An isoleucine, greasy among charged neighbors, stood out on the helical face of the target, a TIR domain-containing protein from Acinetobacter.

The target sequence was: MSNLNVFLSYCHEDEQFKLKLLKYLKPVLKGFNASLWHDGNILTGQSLEDSIQEALEQSTIFICLISSDYLASDYCIDKELEYALDKQKIGKANIFPVVLRKCNWTHTIFYDLKCQPKDAKPVIKWDDEDDVYTEISDELAKVLKSLTSNNIKKK

The starting design, an 89-residue minibinder, was: MEVQEINGNEIFARVYRNPRTGEEKVVVVIANEETLQRFYYPIPPGYTPGEAARARLRYALENIEEYEAAAARRHREEEARRRRRRRHQ

A model of the two together, with the target as the first chain:
Amino acid sequence: MSNLNVFLSYCHEDEQFKLKLLKYLKPVLKGFNASLWHDGNILTGQSLEDSIQEALEQSTIFICLISSDYLASDYCIDKELEYALDKQKIGKANIFPVVLRKCNWTHTIFYDLKCQPKDAKPVIKWDDEDDVYTEISDELAKVLKSLTSNNIKKK
Amino acid sequence: MEVQEINGNEIFARVYRNPRTGEEKVVVVIANEETLQRFYYPIPPGYTPGEAARARLRYALENIEEYEAAAARRHREEEARRRRRRRHQ
Repeated sequence: MSNLNVFLSYCHEDEQFKLKLLKYLKPVLKGFNASLWHDGNILTGQSLEDSIQEALEQSTIFICLISSDYLASDYCIDKELEYALDKQKIGKANIFPVVLRKCNWTHTIFYDLKCQPKDAKPVIKWDDEDDVYTEISDELAKVLKSLTSNNIKKK
Repeated sequence: MEVQEINGNEIFARVYRNPRTGEEKVVVVIANEETLQRFYYPIPPGYTPGEAARARLRYALENIEEYEAAAARRHREEEARRRRRRRHQ
């Protein structure tokens, strides 16, 4: 089974959403023996740019937590997302967008991607927190399963 | 632009626009099993961004060995930096 490396891209303003989401993702990631990377993994004294670039190069799934703050972040967009898009174009990564809060994501490249949660309804608009995060984690599990089952498809 | 496959590489060109300044450049992306590398070029005077990207991709395809060598060199340099960093941790 090949290694599944998940890169989590989010802006600092959305830390609480990240923390909640990770609780639901943890059992899914563990079940697939998938590793998760986010900026909290950078050790004191390490180069931020080199650490992020290395993680992006190794990633096979790129989760981005979309909000107005995320879309305004030049770093997340220029460094992280653009790299992941190039990888997706050559079939080496899968982008997994999650709309957290109402924002202008339909005027971005995300318009052409299937976004989570269902119907791209922002996470914050769901009545039941368990329902939305469970649905997101179930969809990630489908992507992970596809990658482990369909690894012989090249070209 | 459509991804081209040549000599075990996947290669394409796109336009990059700096969101802060509005500056546009051509990016040639070349990838293989070991690395994905991006090479940035200014848009020549008189070219639209699309024309520049098409011209640069044509040049890269005609000179694929040059791009392969540049990508491999950059990859080796990146790996060497990572090994030195790990030894100093």

All structures and effects on binding described here were computed, and none was tested experimentally.

That isoleucine, the target's Ile90, lay with Tyr83, Asp86, Lys87 and Lys89 against the binder's strands. A binder loop reached the target's Asp74 and Asp78, and the binder's second helix faced its Asp50, Glu54 and Glu57. Each mutant was made from the best design so far, called the parent sequence.

The first mutant changed Arg20 to Glu and Gly46 to Asp, both in binder loops. Arg20 had formed a salt bridge with the target's Asp74, while Gly46 had no steady partner. With these edits, the binder was predicted to bind about equally well. Neither new residue made a lasting contact, suggesting that this bridge was dispensable. The parent sequence was kept.

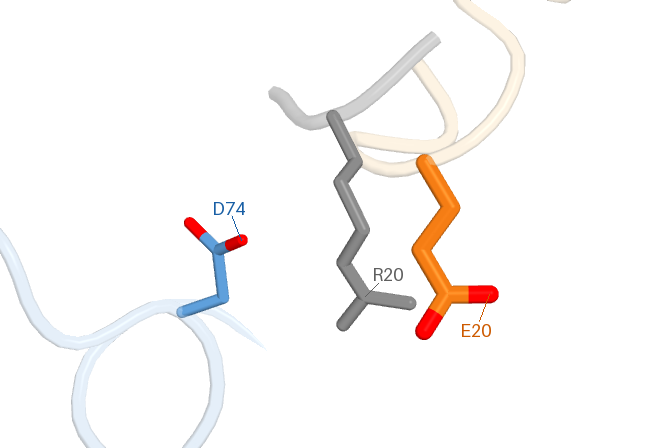
Arg20 to Glu is shown near the target's Asp74, with the old side chain gray, the new one orange and target residues blue. These views use one predicted model apiece and draw its polar contacts as dashes; some don't hold up in repeat predictions, and the text doesn't count them.

Next came Arg38 to Trp, in the fourth strand, where the arginine had rested on the target's Tyr83. The result was a looser predicted binder than the parent sequence. No reliable placement on the target emerged; a rigid indole may have fitted poorly where a flexible, charged chain had lain near acidic residues.

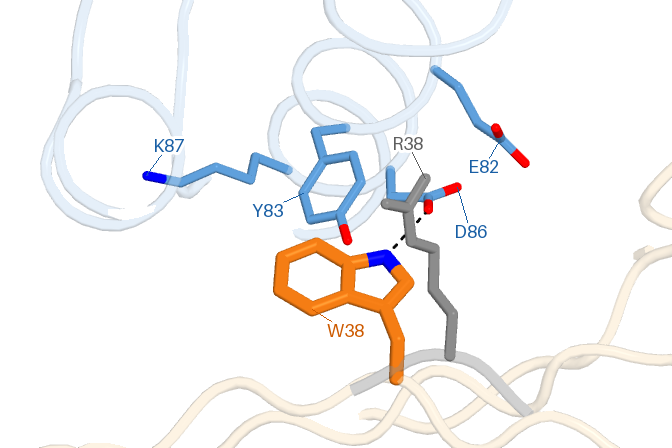
Arg38 to Trp is shown with the target's Glu82, Tyr83, Asp86 and Lys87.

Glu10 to Val altered a second-strand residue that leaned on the target's Ile90. Our calculations indicated that the edit was roughly neutral toward complex formation, and it was not retained. Valine still touched Ile90, so the carboxylate seemed unnecessary there. Elsewhere, the binder's Arg85 stopped packing against the target's Asp50.

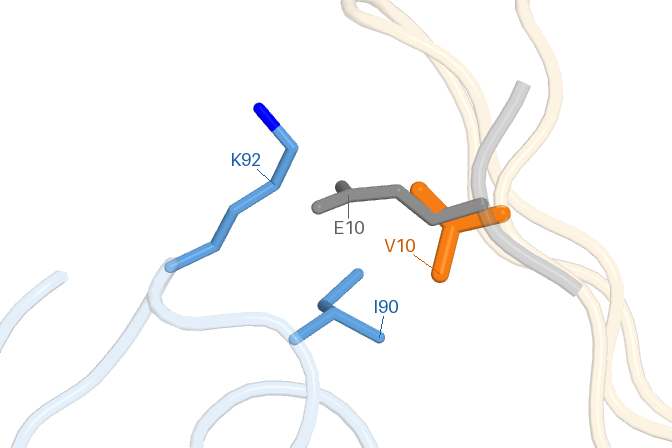
Glu10 to Val is shown with the target's Ile90 and Lys92.

Leu36 to Ile changed a fourth-strand residue nestled among the target's Tyr83, Asp86, Lys87 and Ile90. In silico, affinity declined relative to the parent sequence, which stayed in place. The complex could not be modeled with confidence. Since isoleucine branches closer to the backbone, shape probably mattered here as well as hydrophobicity.

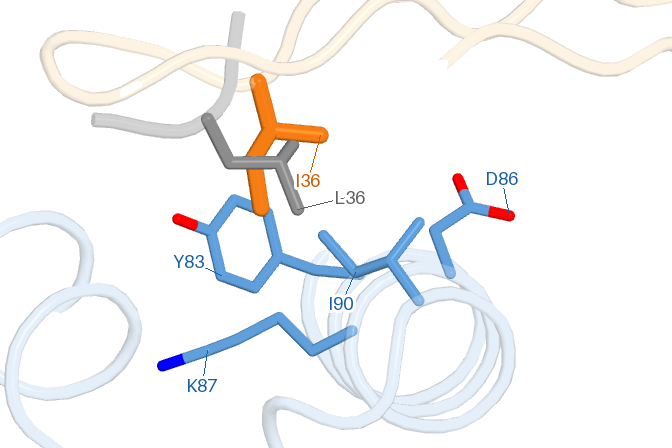
Leu36 to Ile is shown with the target's Tyr83, Asp86, Lys87 and Ile90.

Pro19 to Arg replaced a loop residue that lay against the target's Asp78. With this edit, the binder was expected to bind better, and the mutant became the parent sequence. On the target, Arg19 formed a salt bridge with Asp74, hydrogen-bonded to the backbone of Leu71 and packed against Ile77. Its reach and positive charge apparently suited an acidic patch to which proline could donate no hydrogen bond.

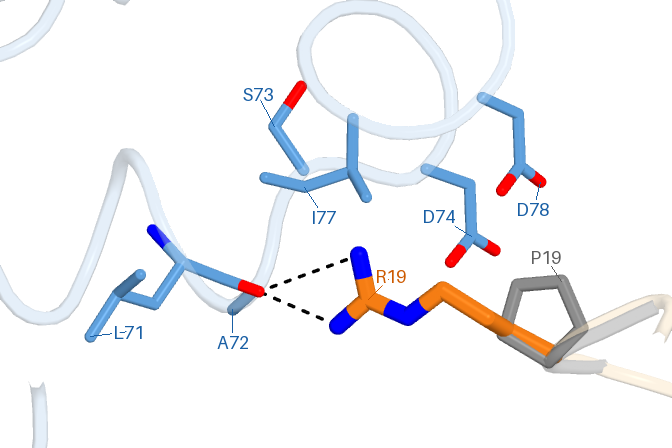
Pro19 to Arg is shown with the target's Leu71, Asp74, Ile77 and Asp78.

Ala31 to Tyr was then combined with Arg38 to Leu. Ala31, in the third strand, had grazed the target's Ile90, while Arg38 lay on its Tyr83 and by now also paired with its Asp86. The mutant was modeled as a much looser binder and was set aside. It found no dependable binding position. Crowding by tyrosine, loss of the salt bridge, or both could have been responsible.

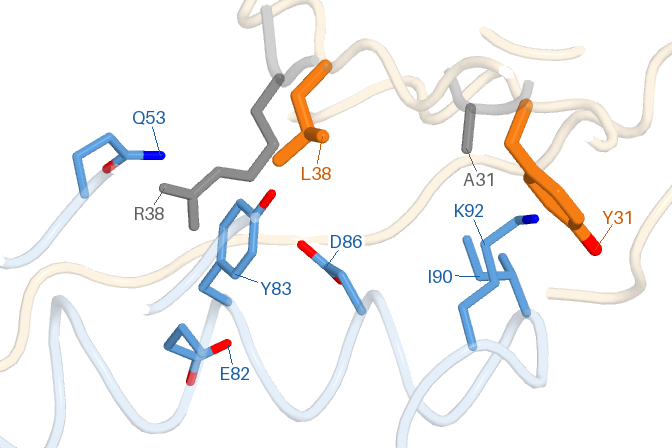
Arg38 to Leu and Ala31 to Tyr are shown with the target's Tyr83, Asp86 and Ile90.

Ala31 to Val probed that light contact with the target's Ile90 alone. The calculations indicated that it strongly disfavored complex formation, and alanine stayed. Again the binder's placement was uncertain. Valine adds only two methyl groups, so there was probably little spare room here, which would also fit the tyrosine result.

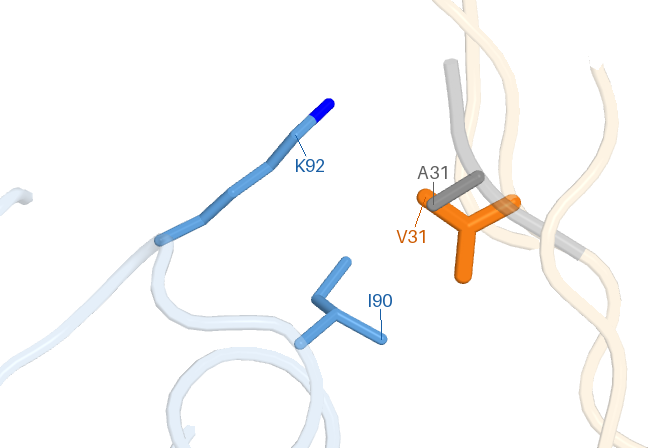
Ala31 to Val is shown with the target's Ile90 and Lys92.

Leu36 to Lys put a charge where leucine had packed against the target's Tyr83, Asp86 and Lys87. Computed affinity fell far below that of the parent sequence, and the edit was dropped. No trustworthy complex was obtained. Lysine lacked leucine's shape and may also have been costly to bury beside the target's Lys87.

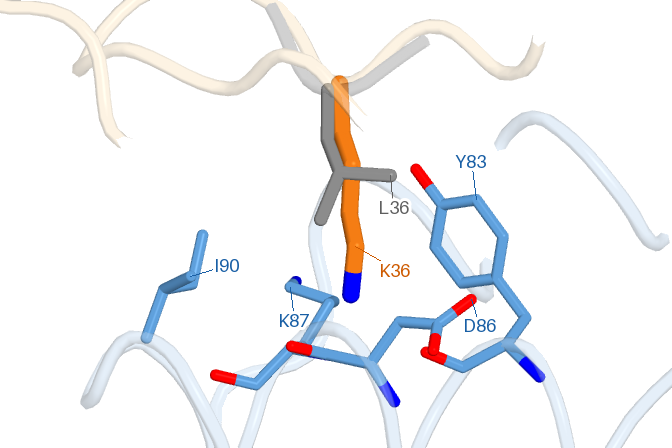
Leu36 to Lys, laid onto the earlier design's pose, is shown with the target's Tyr83, Asp86, Lys87 and Ile90.

Tyr16 to Arg exchanged a second-strand ring that rested on the target's Glu82. Once this edit was made, the binder was predicted to bind better, giving a new parent sequence. Arg16 kept the packing and formed salt bridges with the target's Asp78 and Glu82, although the binder's Arg14 let go of Glu82. A cation likely complemented these carboxylates better than a neutral ring.

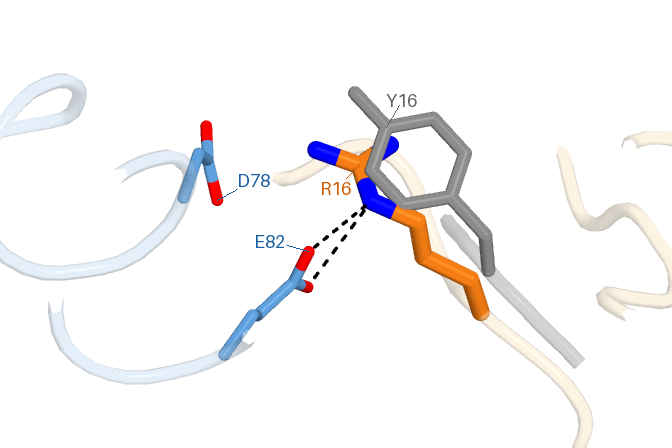
Tyr16 to Arg is shown with the target's Asp78 and Glu82.

Glu10 to Gln was paired with Arg85 to His. Glu10 had touched the target's Ile90, while Arg85, in the second helix, had packed against its Ser47 and Asp50 and formed a salt bridge with the latter. The result was a tighter predicted binder, and both edits were carried forward.

Gln10 kept its packing and added a hydrogen bond to the backbone of Ile90, as an amide donor can. His85 stayed against Ser47 and hydrogen-bonded to Asp50, while the binder's Arg19 lost a hydrogen bond to the backbone of the target's Ser73. The new bonds may have helped, but neither edit could be credited alone.

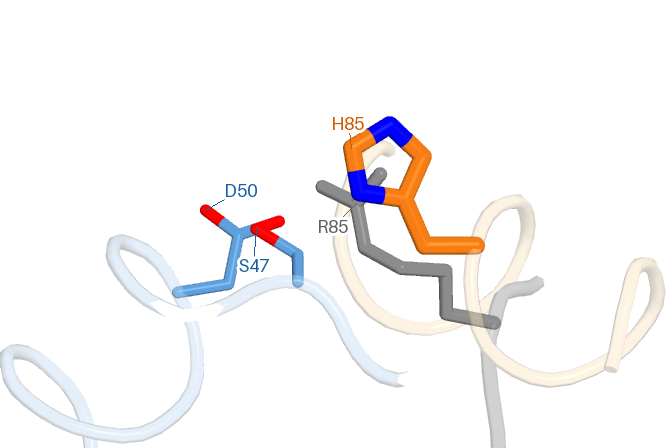
Arg85 to His is shown with the target's Ser47 and Asp50.

The next mutant changed Arg14 to Lys and Asn32 to Gln. Arg14, in the second strand, had paired with the target's Asp86, and Asn32 had made a backbone hydrogen bond with its Lys92. Our calculations indicated that the edits strongly disfavored complex formation, so neither was kept. Lys14 bridged the target's Glu82 and Asp86, and Gln32 lost steady contact, but the binder's Glu33 took over the bond to Lys92. These contacts did not explain so large a decline.

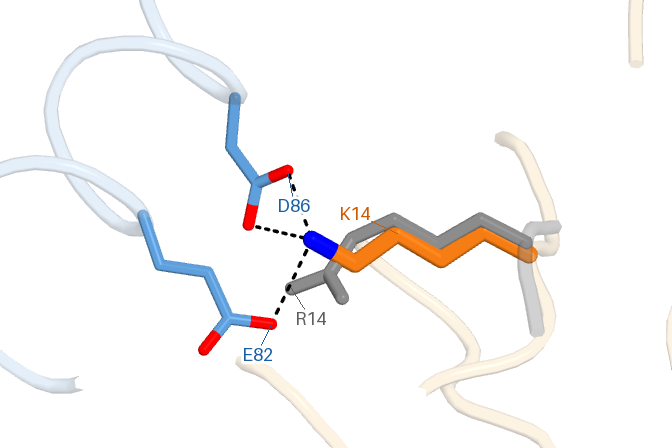
Arg14 to Lys is shown with the target's Glu82 and Asp86.

Glu33 to Lys accompanied Leu36 to Arg. Glu33, in a loop, had only brushed the target's Lys92, whereas Leu36 sat against its Tyr83, Asp86 and Lys87. In silico, affinity dropped steeply, and the parent sequence stood. The mutant had no well-defined bound position. Losing leucine was a plausible cause, though repulsion between Lys33 and the target's Lys92 could have contributed.

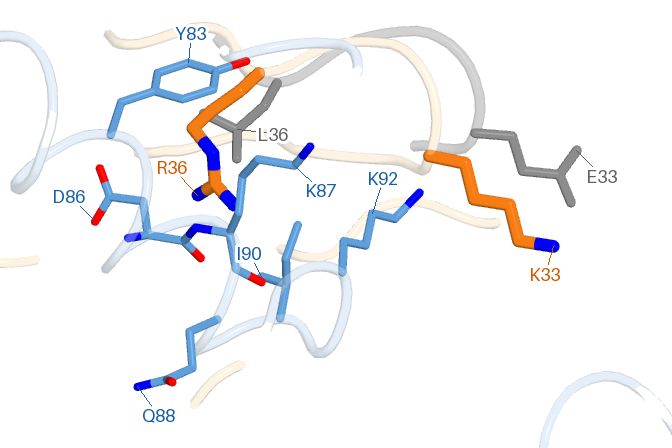
Leu36 to Arg and Glu33 to Lys, laid onto the earlier design's pose, are shown with the target's Tyr83, Asp86, Lys87 and Lys92.

Gln10 to Lys was tried with Arg16 to Gln. Gln10 had packed and hydrogen-bonded at the target's Ile90, and Arg16 had bridged its Asp78 and Glu82. With both edits, the binder was expected to bind far worse, and they were discarded.

Lys10 preserved the contacts with Ile90, but Gln16 scarcely reached Asp78. The binder's Arg14 regained Glu82, while its Val3 and Gln89 slipped off the target's Ile90 and Gln46, respectively. The missing salt bridges probably mattered, although Lys10 also brought positive charge toward a lysine-rich stretch of the target.

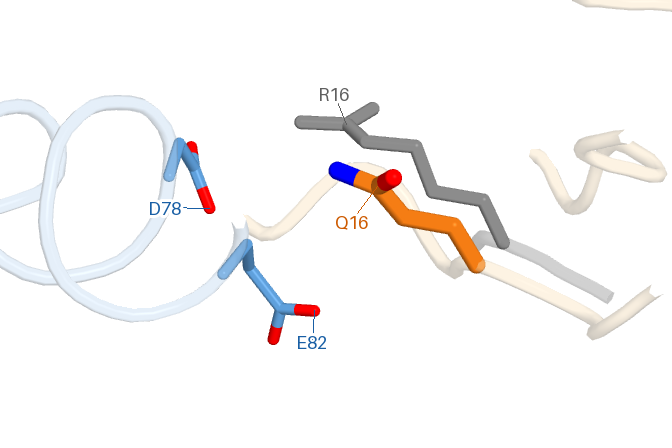
Arg16 to Gln is shown with the target's Asp78 and Glu82.

Leu36 to Tyr came with Gln89 to Lys. Leu36 had contacted the target's Tyr83, Asp86 and Lys87, and Gln89, the binder's last residue, had lain against its Gln46. The mutant was a far looser binder by prediction and was not pursued. Its placement was unresolved. An oversized ring at position 36 would fit the other results there, but the terminal edit's share was unknown.

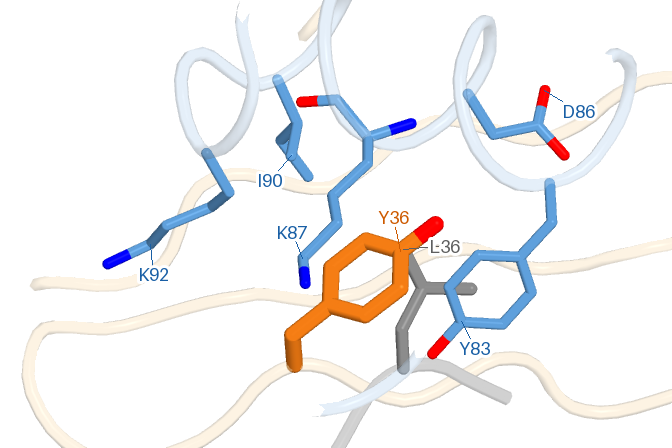
Leu36 to Tyr is shown with the target's Tyr83, Asp86, Lys87 and Ile90.

Phe12 to Met replaced a second-strand ring lying across the target's Asp86, Lys89 and Ile90. The calculations indicated that this greatly disfavored complex formation, so phenylalanine remained. Met12 touched Asp86 and Lys89 but no longer Ile90, against which the binder's Ala31 now packed. The binder's Met1 also lost its backbone hydrogen bond with Lys89. A slender, flexible chain apparently could not cover this surface as the broad ring had.

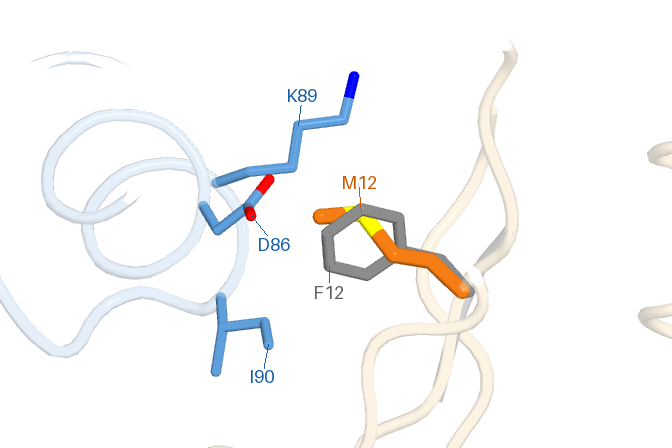
Phe12 to Met is shown with the target's Asp86, Lys89 and Ile90.

Glu24 to Phe was combined with Glu79 to Met. Glu24, in the third strand, had no steady target contact, while Glu79, in the second helix, sat close to the target's Glu57. In silico, affinity improved, and this mutant became the parent sequence. Neither new residue made a persistent contact, and the binder's Gln89 left the target's Gln46. Relief of repulsion from an acidic surface was a possible reason, but the edits were not separated.

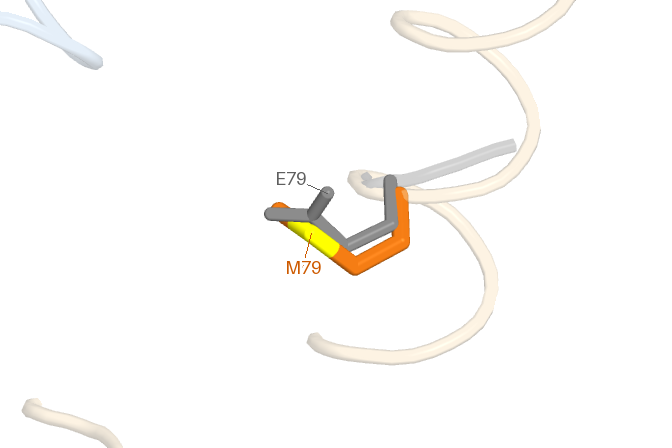
Glu79 to Met is shown, with no target residue close enough to be drawn.

Arg16 to Gln was then made alone, at the residue bridging the target's Asp78 and Glu82. With this edit, the binder was predicted to bind worse, and arginine was retained. Gln16 only skimmed the two carboxylates. Like tyrosine, it lacked the positive charge that this position seemed to reward.

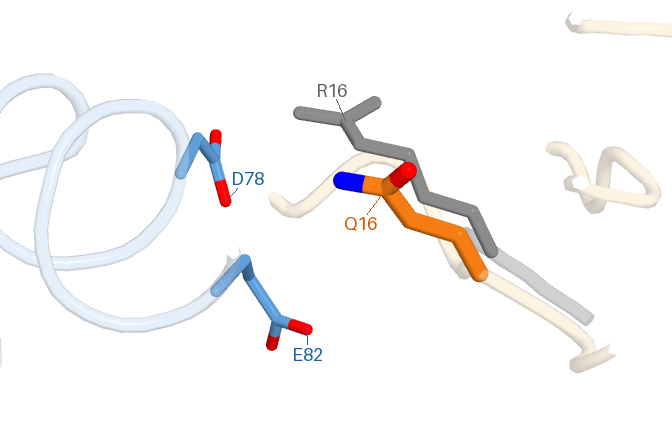
Arg16 to Gln is shown with the target's Asp78 and Glu82.

The best design overall carried Glu10 to Gln, Tyr16 to Arg, Pro19 to Arg, Glu24 to Phe, Glu79 to Met and Arg85 to His. It was predicted to bind far better than the starting design, with a confidently modeled interface.

Its sequence was: MEVQEINGNQIFARVRRNRRTGEFKVVVVIANEETLQRFYYPIPPGYTPGEAARARLRYALENIEEYEAAAARRHREEMARRRRHRRHQ

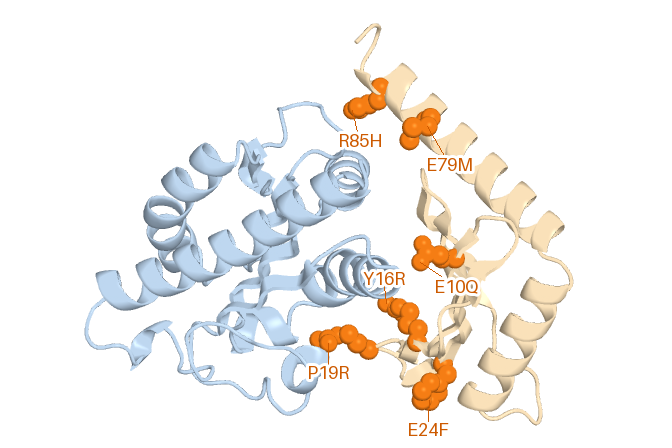
The whole final complex is shown with the target pale blue, the binder pale orange and side chains that differ from the start as orange spheres.

The predictions favored a close fit to the target's helix from Tyr83 to Ile90, with the binder supplying an aromatic ring at position 12, a small alanine at 31, leucine at 36 and arginine at 38. Added bulk at 31 and every replacement tried for Phe12, Leu36 or Arg38 were disfavored, though some were tested only in pairs. Arg14 and Asn32 were also best left alone, as even conservative edits fared badly together.

Along the target's Asp74, Asp78 and Glu82, the predictions favored arginines at binder positions 16 and 19, whereas Arg20 appeared expendable. On the evidence of paired edits only, they also favored neutral hydrogen-bonding side chains at 10 and 85, and removal of the acids at 24 and 79, the latter near the target's Glu57.